The target is a DUF4160 domain-containing protein from Actinomycetes, or possibly one domain of it.

Target sequence: MGRRRVRRLTVASDRYLWSVSPNDTAPAVHLRKEGSRGELVVTFELGPGRFGPDGLLPSGMLMRTDGQVLNLNEPGVVRALLDQALAGGWAADDPTRTTLDGWDFFDAASIRP

Starting binder: QFFSGPNPTEEFLDRMERARAKAEEIRAIGAADREKRRRKLHNLRGQFLFLVREAAKQGLKDERVRRVIEEFRRLLRRLRAE

Every gain, loss or lack of change described here is a computed estimate, as is every structure, and none has been measured.

What does p.Phe50Tyr do to the starting binder?

Predicted affinity stays about the same. Phe50, on the binder's second helix, rests against the target's Leu57, Met63 and Val69, and tyrosine keeps these contacts. The aromatic ring seems to be what this greasy patch uses, with the hydroxyl adding little. The starting binder remains the best design so far.

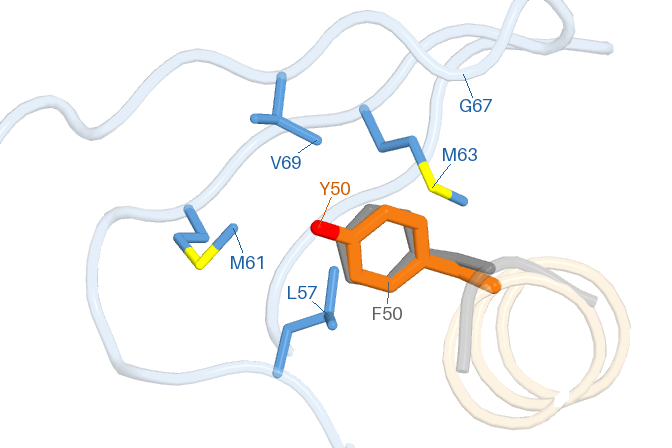
The p.Phe50Tyr site near Leu57, Met63 and Val69, with the old side chain in gray, the new one in orange and target residues in blue. These views use one predicted model apiece and draw its polar contacts as dashes; only those that persist from model to model count as bonds in the text.

How does the starting binder respond to p.Ala19Met?

It becomes a much poorer predicted binder. Ala19, on the first helix, lies against the target's Leu56, and with methionine there the complex cannot be modelled reliably. The longer side chain may be hard to accommodate in this particular design, but no dependable contacts are available to check that. The edit is set aside.

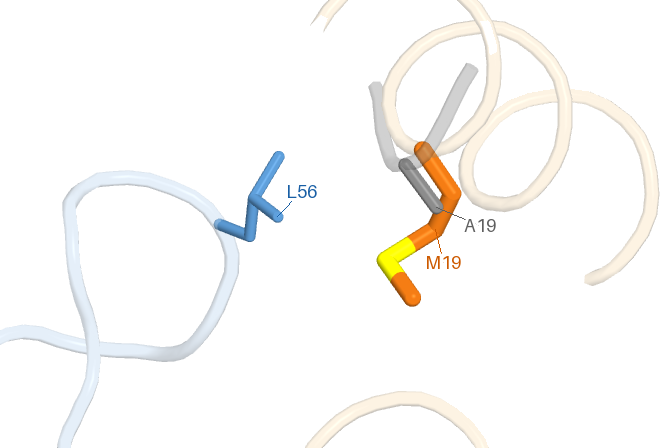
The p.Ala19Met edit beside target Leu56.

What happens with p.Gln47Lys?

The modelled interaction gets far weaker. From the second helix, Gln47 hydrogen-bonds to the backbone of the target's Gly52, Pro53 and Leu57 and nestles against Pro53, Leu56 and Leu57. The lysine mutant has no trustworthy bound arrangement. A positive charge is plausibly costly among these nonpolar side chains, so glutamine stays.

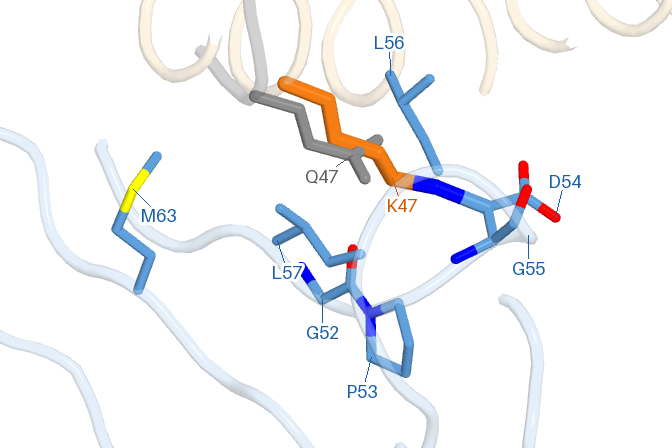
The p.Gln47Lys edit with target Gly52, Pro53, Leu56 and Leu57.

Where does p.Phe50Leu leave the design?

Predicted affinity falls, and the binder's placement becomes uncertain. Leucine is hydrophobic too, but it is smaller than phenylalanine and lacks its flat face. Since tyrosine is tolerated here, spanning the target's Leu57, Met63 and Val69 probably takes a ring. Phe50 is retained.

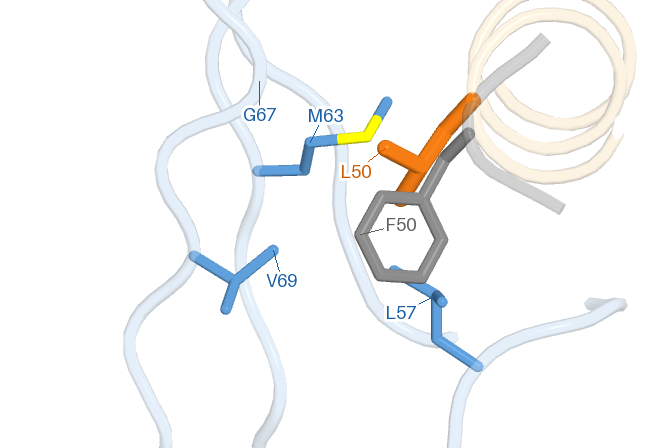
The p.Phe50Leu edit near target Leu57, Met63 and Val69.

What is the effect of p.His42Asn?

The mutant is a better predicted binder. His42, on the second helix, leans on the target's Pro48 and Phe51 and hydrogen-bonds to the Gly49 backbone. Asparagine trades all this for a hydrogen bond to the backbone of Gly47.

Elsewhere, the binder's Phe2 reaches target Leu57, its Gln47 reaches Met63, and its Arg53 bonds to the Thr65 backbone. A compact amide may suit the exposed backbone of this glycine-rich target loop and let the helix settle differently. This becomes the best design so far.

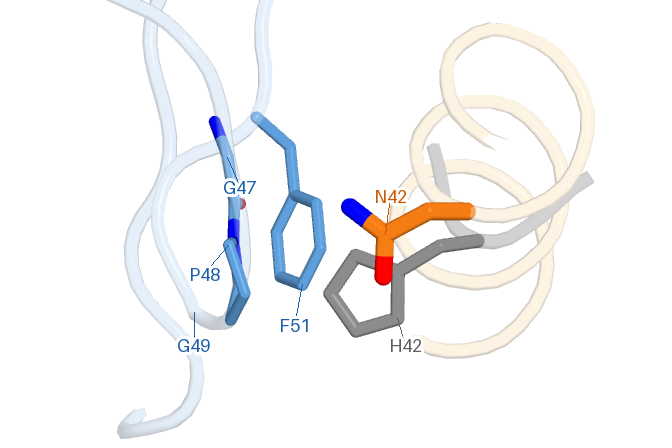
The p.His42Asn edit beside target Gly47, Pro48, Gly49 and Phe51.

How does p.Phe2Asp/p.Gln47Phe compare with that design?

The pair is predicted to be harmless, though no improvement. Phe2, in the binder's opening loop, covers the target's Leu57, Pro58 and Met61, whereas aspartate finds no lasting partner. Phenylalanine at binder position 47 still touches Leu56 and Leu57 but loses Met63 and the hydrogen bond to Leu57.

The binder's Arg15 and Ala19 also let go of Leu56 as its Lys22 moves onto that residue, and its Asn42 gains a bond to the backbone of target Arg50. Gains and losses may cancel, but the two edits cannot be judged separately. Neither is kept.

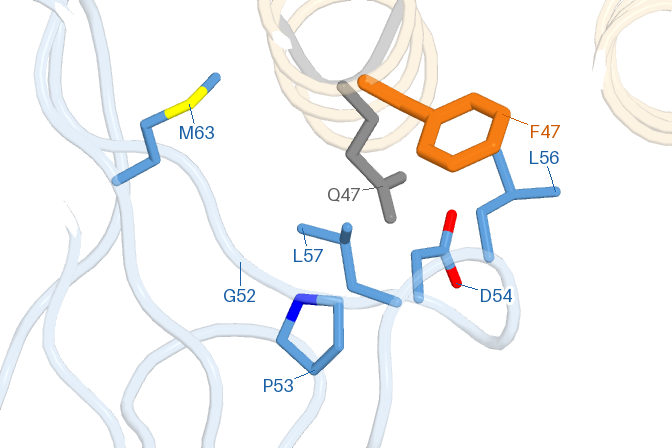
The p.Gln47Phe edit among target Pro53, Leu56, Leu57 and Met63.

What comes of p.Ala19Met/p.Arg37Ala?

Predicted affinity rises. Met19 only grazes the target's Leu56, which alanine sat against, and position 37 on the second helix makes no stable target contact as either arginine or alanine. The binder's Lys22 shifts its packing from Asp54 to Leu56, while Phe2 leaves target Leu57 and Gln47 leaves Met63.

These contacts do not explain the gain. Methionine alone was very harmful in the starting binder, so its effect may depend on Asn42 or Ala37, or the benefit may come from Ala37 itself. Both edits join Asn42 in the best design so far.

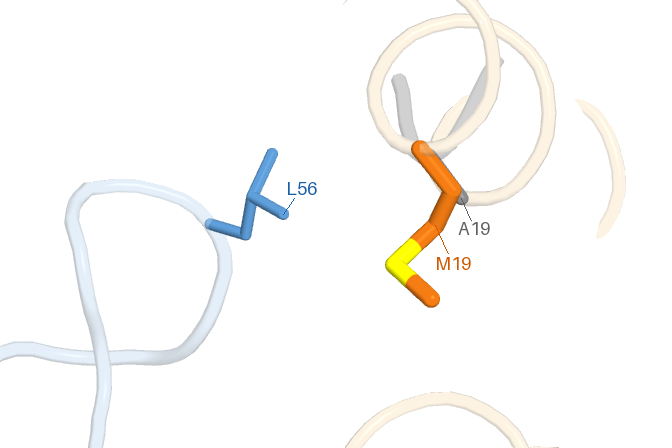
The p.Ala19Met edit of the double mutant, next to target Leu56.

What about p.Asn43Phe?

This edit is predicted to be very harmful. Asn43, on the second helix, fits against the target's Phe51 and hydrogen-bonds to the Gly52 backbone. The mutant yields no credible complex. A phenyl ring cannot make that bond and may be too bulky so close to the loop, so asparagine stays.

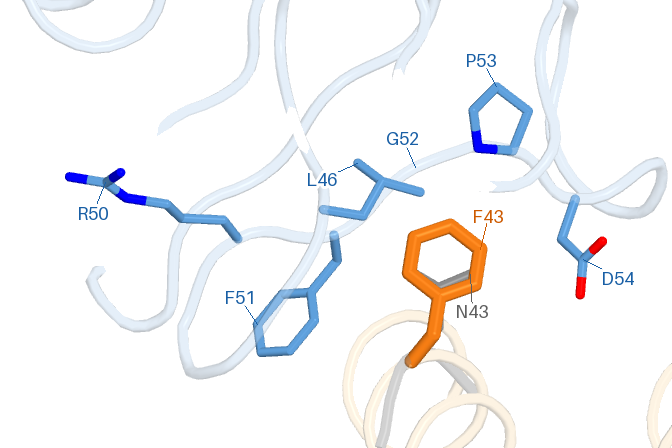
The p.Asn43Phe mutant laid onto the earlier design's pose, near target Phe51 and Gly52.

How does p.Phe2Arg/p.Asn43Thr fare?

Predicted affinity falls sharply, and the binder can no longer be placed with confidence. Arginine puts a charge where Phe2 covers the target's Pro58 and Met61. Threonine is polar, but is shorter than asparagine and branches next to the backbone, so it may miss target Gly52. Either edit or both could be responsible, and both are dropped.

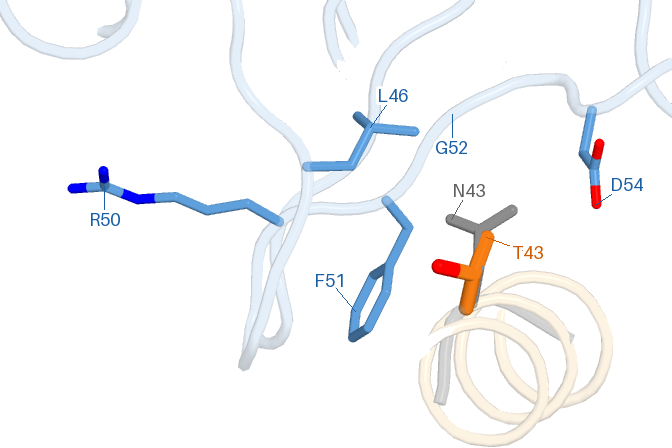
The p.Asn43Thr edit, with the mutant laid onto the earlier design's pose, near target Phe51 and Gly52.

What follows from p.Gly46Trp?

The modelled interaction becomes much weaker. Gly46, on the second helix, only brushes the target's Phe51. Tryptophan presses against Phe51 and Thr65, and the binder's Met19 and Phe50 pick up Leu56 and Leu57, respectively. However, Lys40 loses its salt bridge to target Asp24, and Asn42 its hydrogen bond to Gly47. The large ring may wedge the helix away from these polar partners, a cost that extra packing does not repay. Glycine is kept.

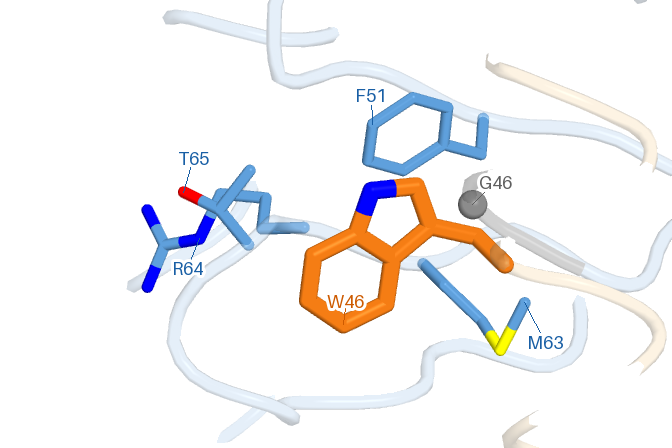
The p.Gly46Trp edit with target Phe51 and Thr65.

And p.Asn43Leu?

The mutant is a far poorer predicted binder, with no dependable bound structure. Leucine is close to asparagine in size and shape but cannot hydrogen-bond to the target's Gly52 through its side chain. Taken with the phenylalanine and threonine mutants, this suggests that the position needs a polar group at the right reach, beyond simply avoiding bulk. Asn43 remains.

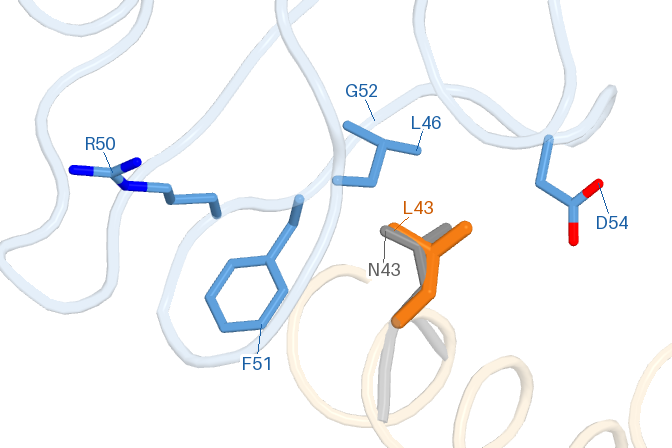
The p.Asn43Leu mutant laid onto the earlier design's pose, beside target Phe51 and Gly52.

What does p.Leu44Pro change?

Predicted affinity drops steeply, and the model settles on no reliable complex. Leu44 has only a glancing contact with the target's Leu56, so the damage is probably structural. Proline lacks a backbone NH and tends to kink a helix, here the one carrying the binder's Asn43 and Gln47. The edit is discarded.

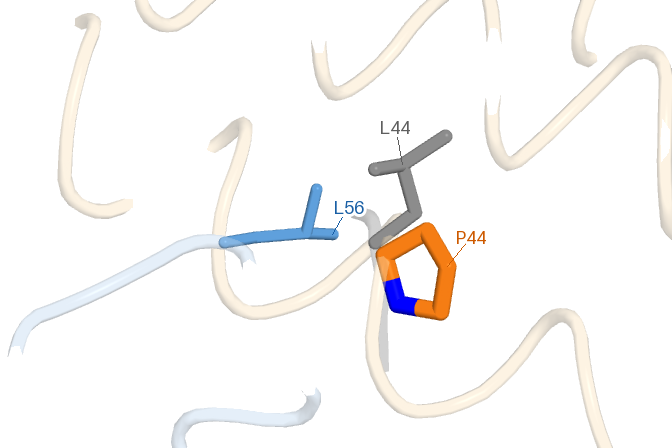
The p.Leu44Pro edit near target Leu56.

How does p.Arg15Tyr turn out?

It is predicted to be helpful. Arg15, on the first helix, hydrogen-bonds to the backbone of the target's Leu56, while tyrosine lies across both Leu56 and Leu57. The binder's Met19 now rests on Leu56 as well, although Gln47 loses touch with it. Covering these leucines with a ring appears to be worth more than the arginine's bond. Tyr15 is carried into the best design so far.

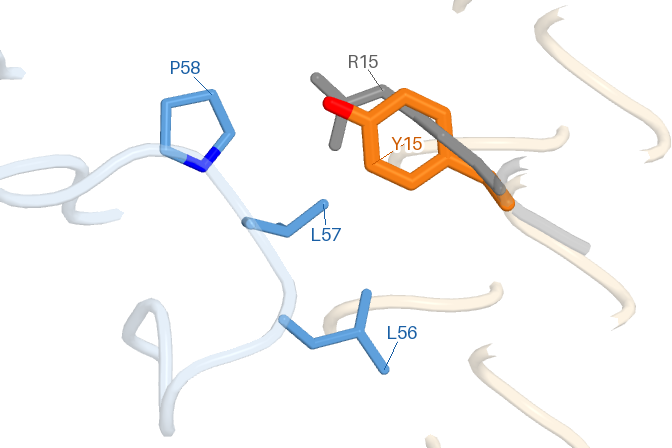
The p.Arg15Tyr edit with target Leu56, Leu57 and Pro58.

What is the result of p.Lys40Leu/p.Leu44Asn?

The modelled interaction weakens greatly. Lys40, on the second helix, forms salt bridges with the target's Asp24 and Asp54, whereas leucine merely skims Asp54. Asparagine at position 44 gives up the faint contact with target Leu56. The binder's Lys22 also leaves Leu56, though its Leu51 gains a contact with Leu57. Losing the charge pairing is a likely cause, but asparagine is also a poor helix former and could share the blame. Neither edit is adopted.

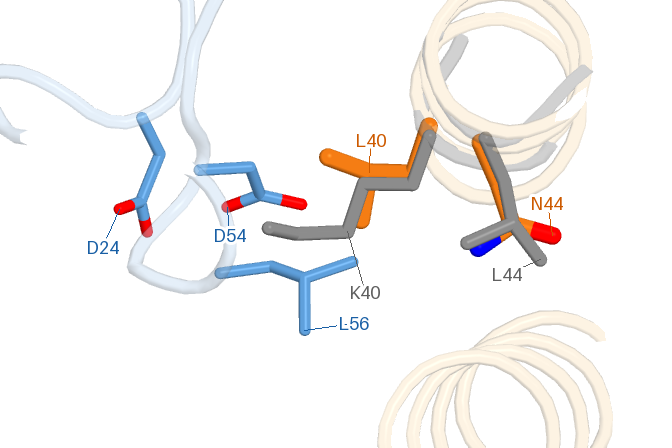
The p.Lys40Leu/p.Leu44Asn edits with target Asp24, Asp54 and Leu56.

What difference does p.Phe2Tyr make?

The result is a poorer predicted binder. Phe2 sits on the target's Pro58 and Met61, and tyrosine holds only Met61. The hydroxyl may displace the ring from the proline. Phenylalanine stays, although the neutral mutant containing aspartate here shows that this contact is not essential in every setting.

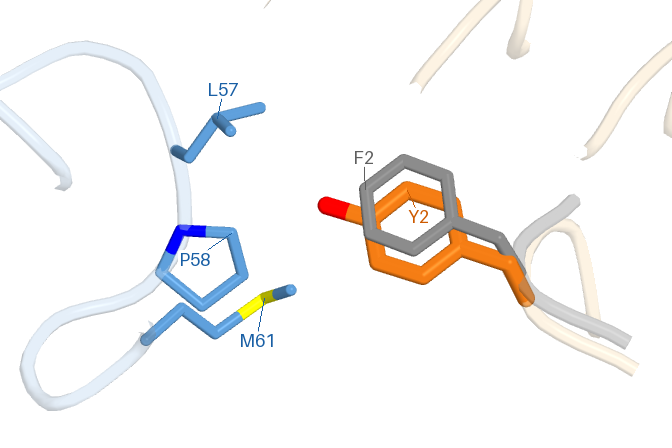
The p.Phe2Tyr edit beside target Pro58 and Met61.

How does p.Phe50Tyr behave in the best design so far?

The modelled interaction is essentially unchanged. Phe50 now lies on the target's strand residues Met61, Met63 and Val69, and tyrosine does the same. As in the starting binder, the two rings seem interchangeable, and the edit is not taken up.

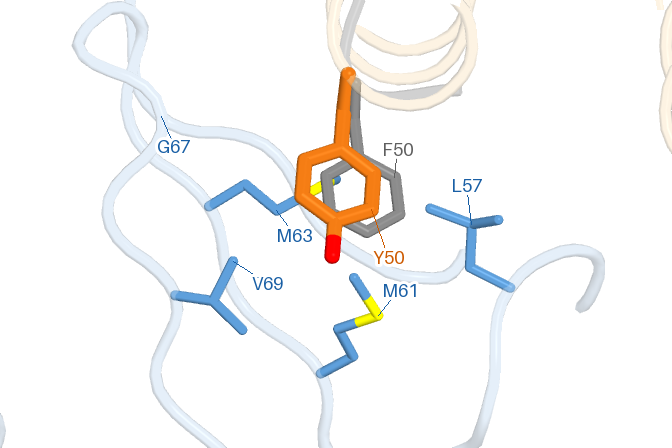
The p.Phe50Tyr edit near target Met61, Met63 and Val69.

Which design is best overall?

It is p.Arg15Tyr/p.Ala19Met/p.Arg37Ala/p.His42Asn, a far better predicted binder than the starting design, with a confidently modelled interface.

Final binder: QFFSGPNPTEEFLDYMERMRAKAEEIRAIGAADREKARRKLNNLRGQFLFLVREAAKQGLKDERVRRVIEEFRRLLRRLRAE

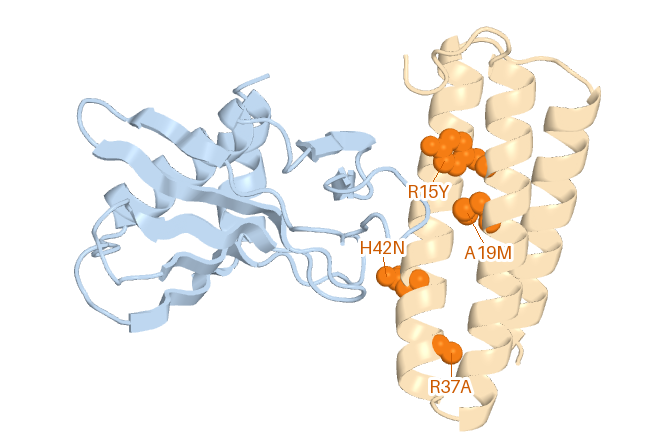
The final complex, with the target in pale blue, the binder in pale orange and side chains that differ from the start as orange spheres.

What does this target want from a binder?

The predictions favor nonpolar cover for the target's hydrophobic surface. That means tyrosine at binder position 15 over Leu56 and Leu57, either phenylalanine or tyrosine at 50 over Met61, Met63 and Val69, and phenylalanine in preference to tyrosine at 2 over Pro58 and Met61. Met19 also rests on Leu56, but is favored only in a design that carries Ala37 and Asn42.

Along the target's loop backbone they favor amides, with binder Asn42 bonding to Gly47, Asn43 to Gly52, and Gln47 to Gly52 and Pro53. Asn43 tolerates none of the replacements tried, while position 47 accepts phenylalanine in one double mutant. Positive side chains complete the modelled interface: the binder's Lys40 pairs with Asp24 and Asp54, Lys22 pairs with Asp54, and Arg18 and Arg53 bond to the backbone of Leu56 and Thr65, respectively.

The predictions argue against nonpolar side chains at binder position 43, proline at 44, a bulky ring at 46, lysine at 47 and leucine at 50, and against replacing Lys40 and Leu44 together with leucine and asparagine.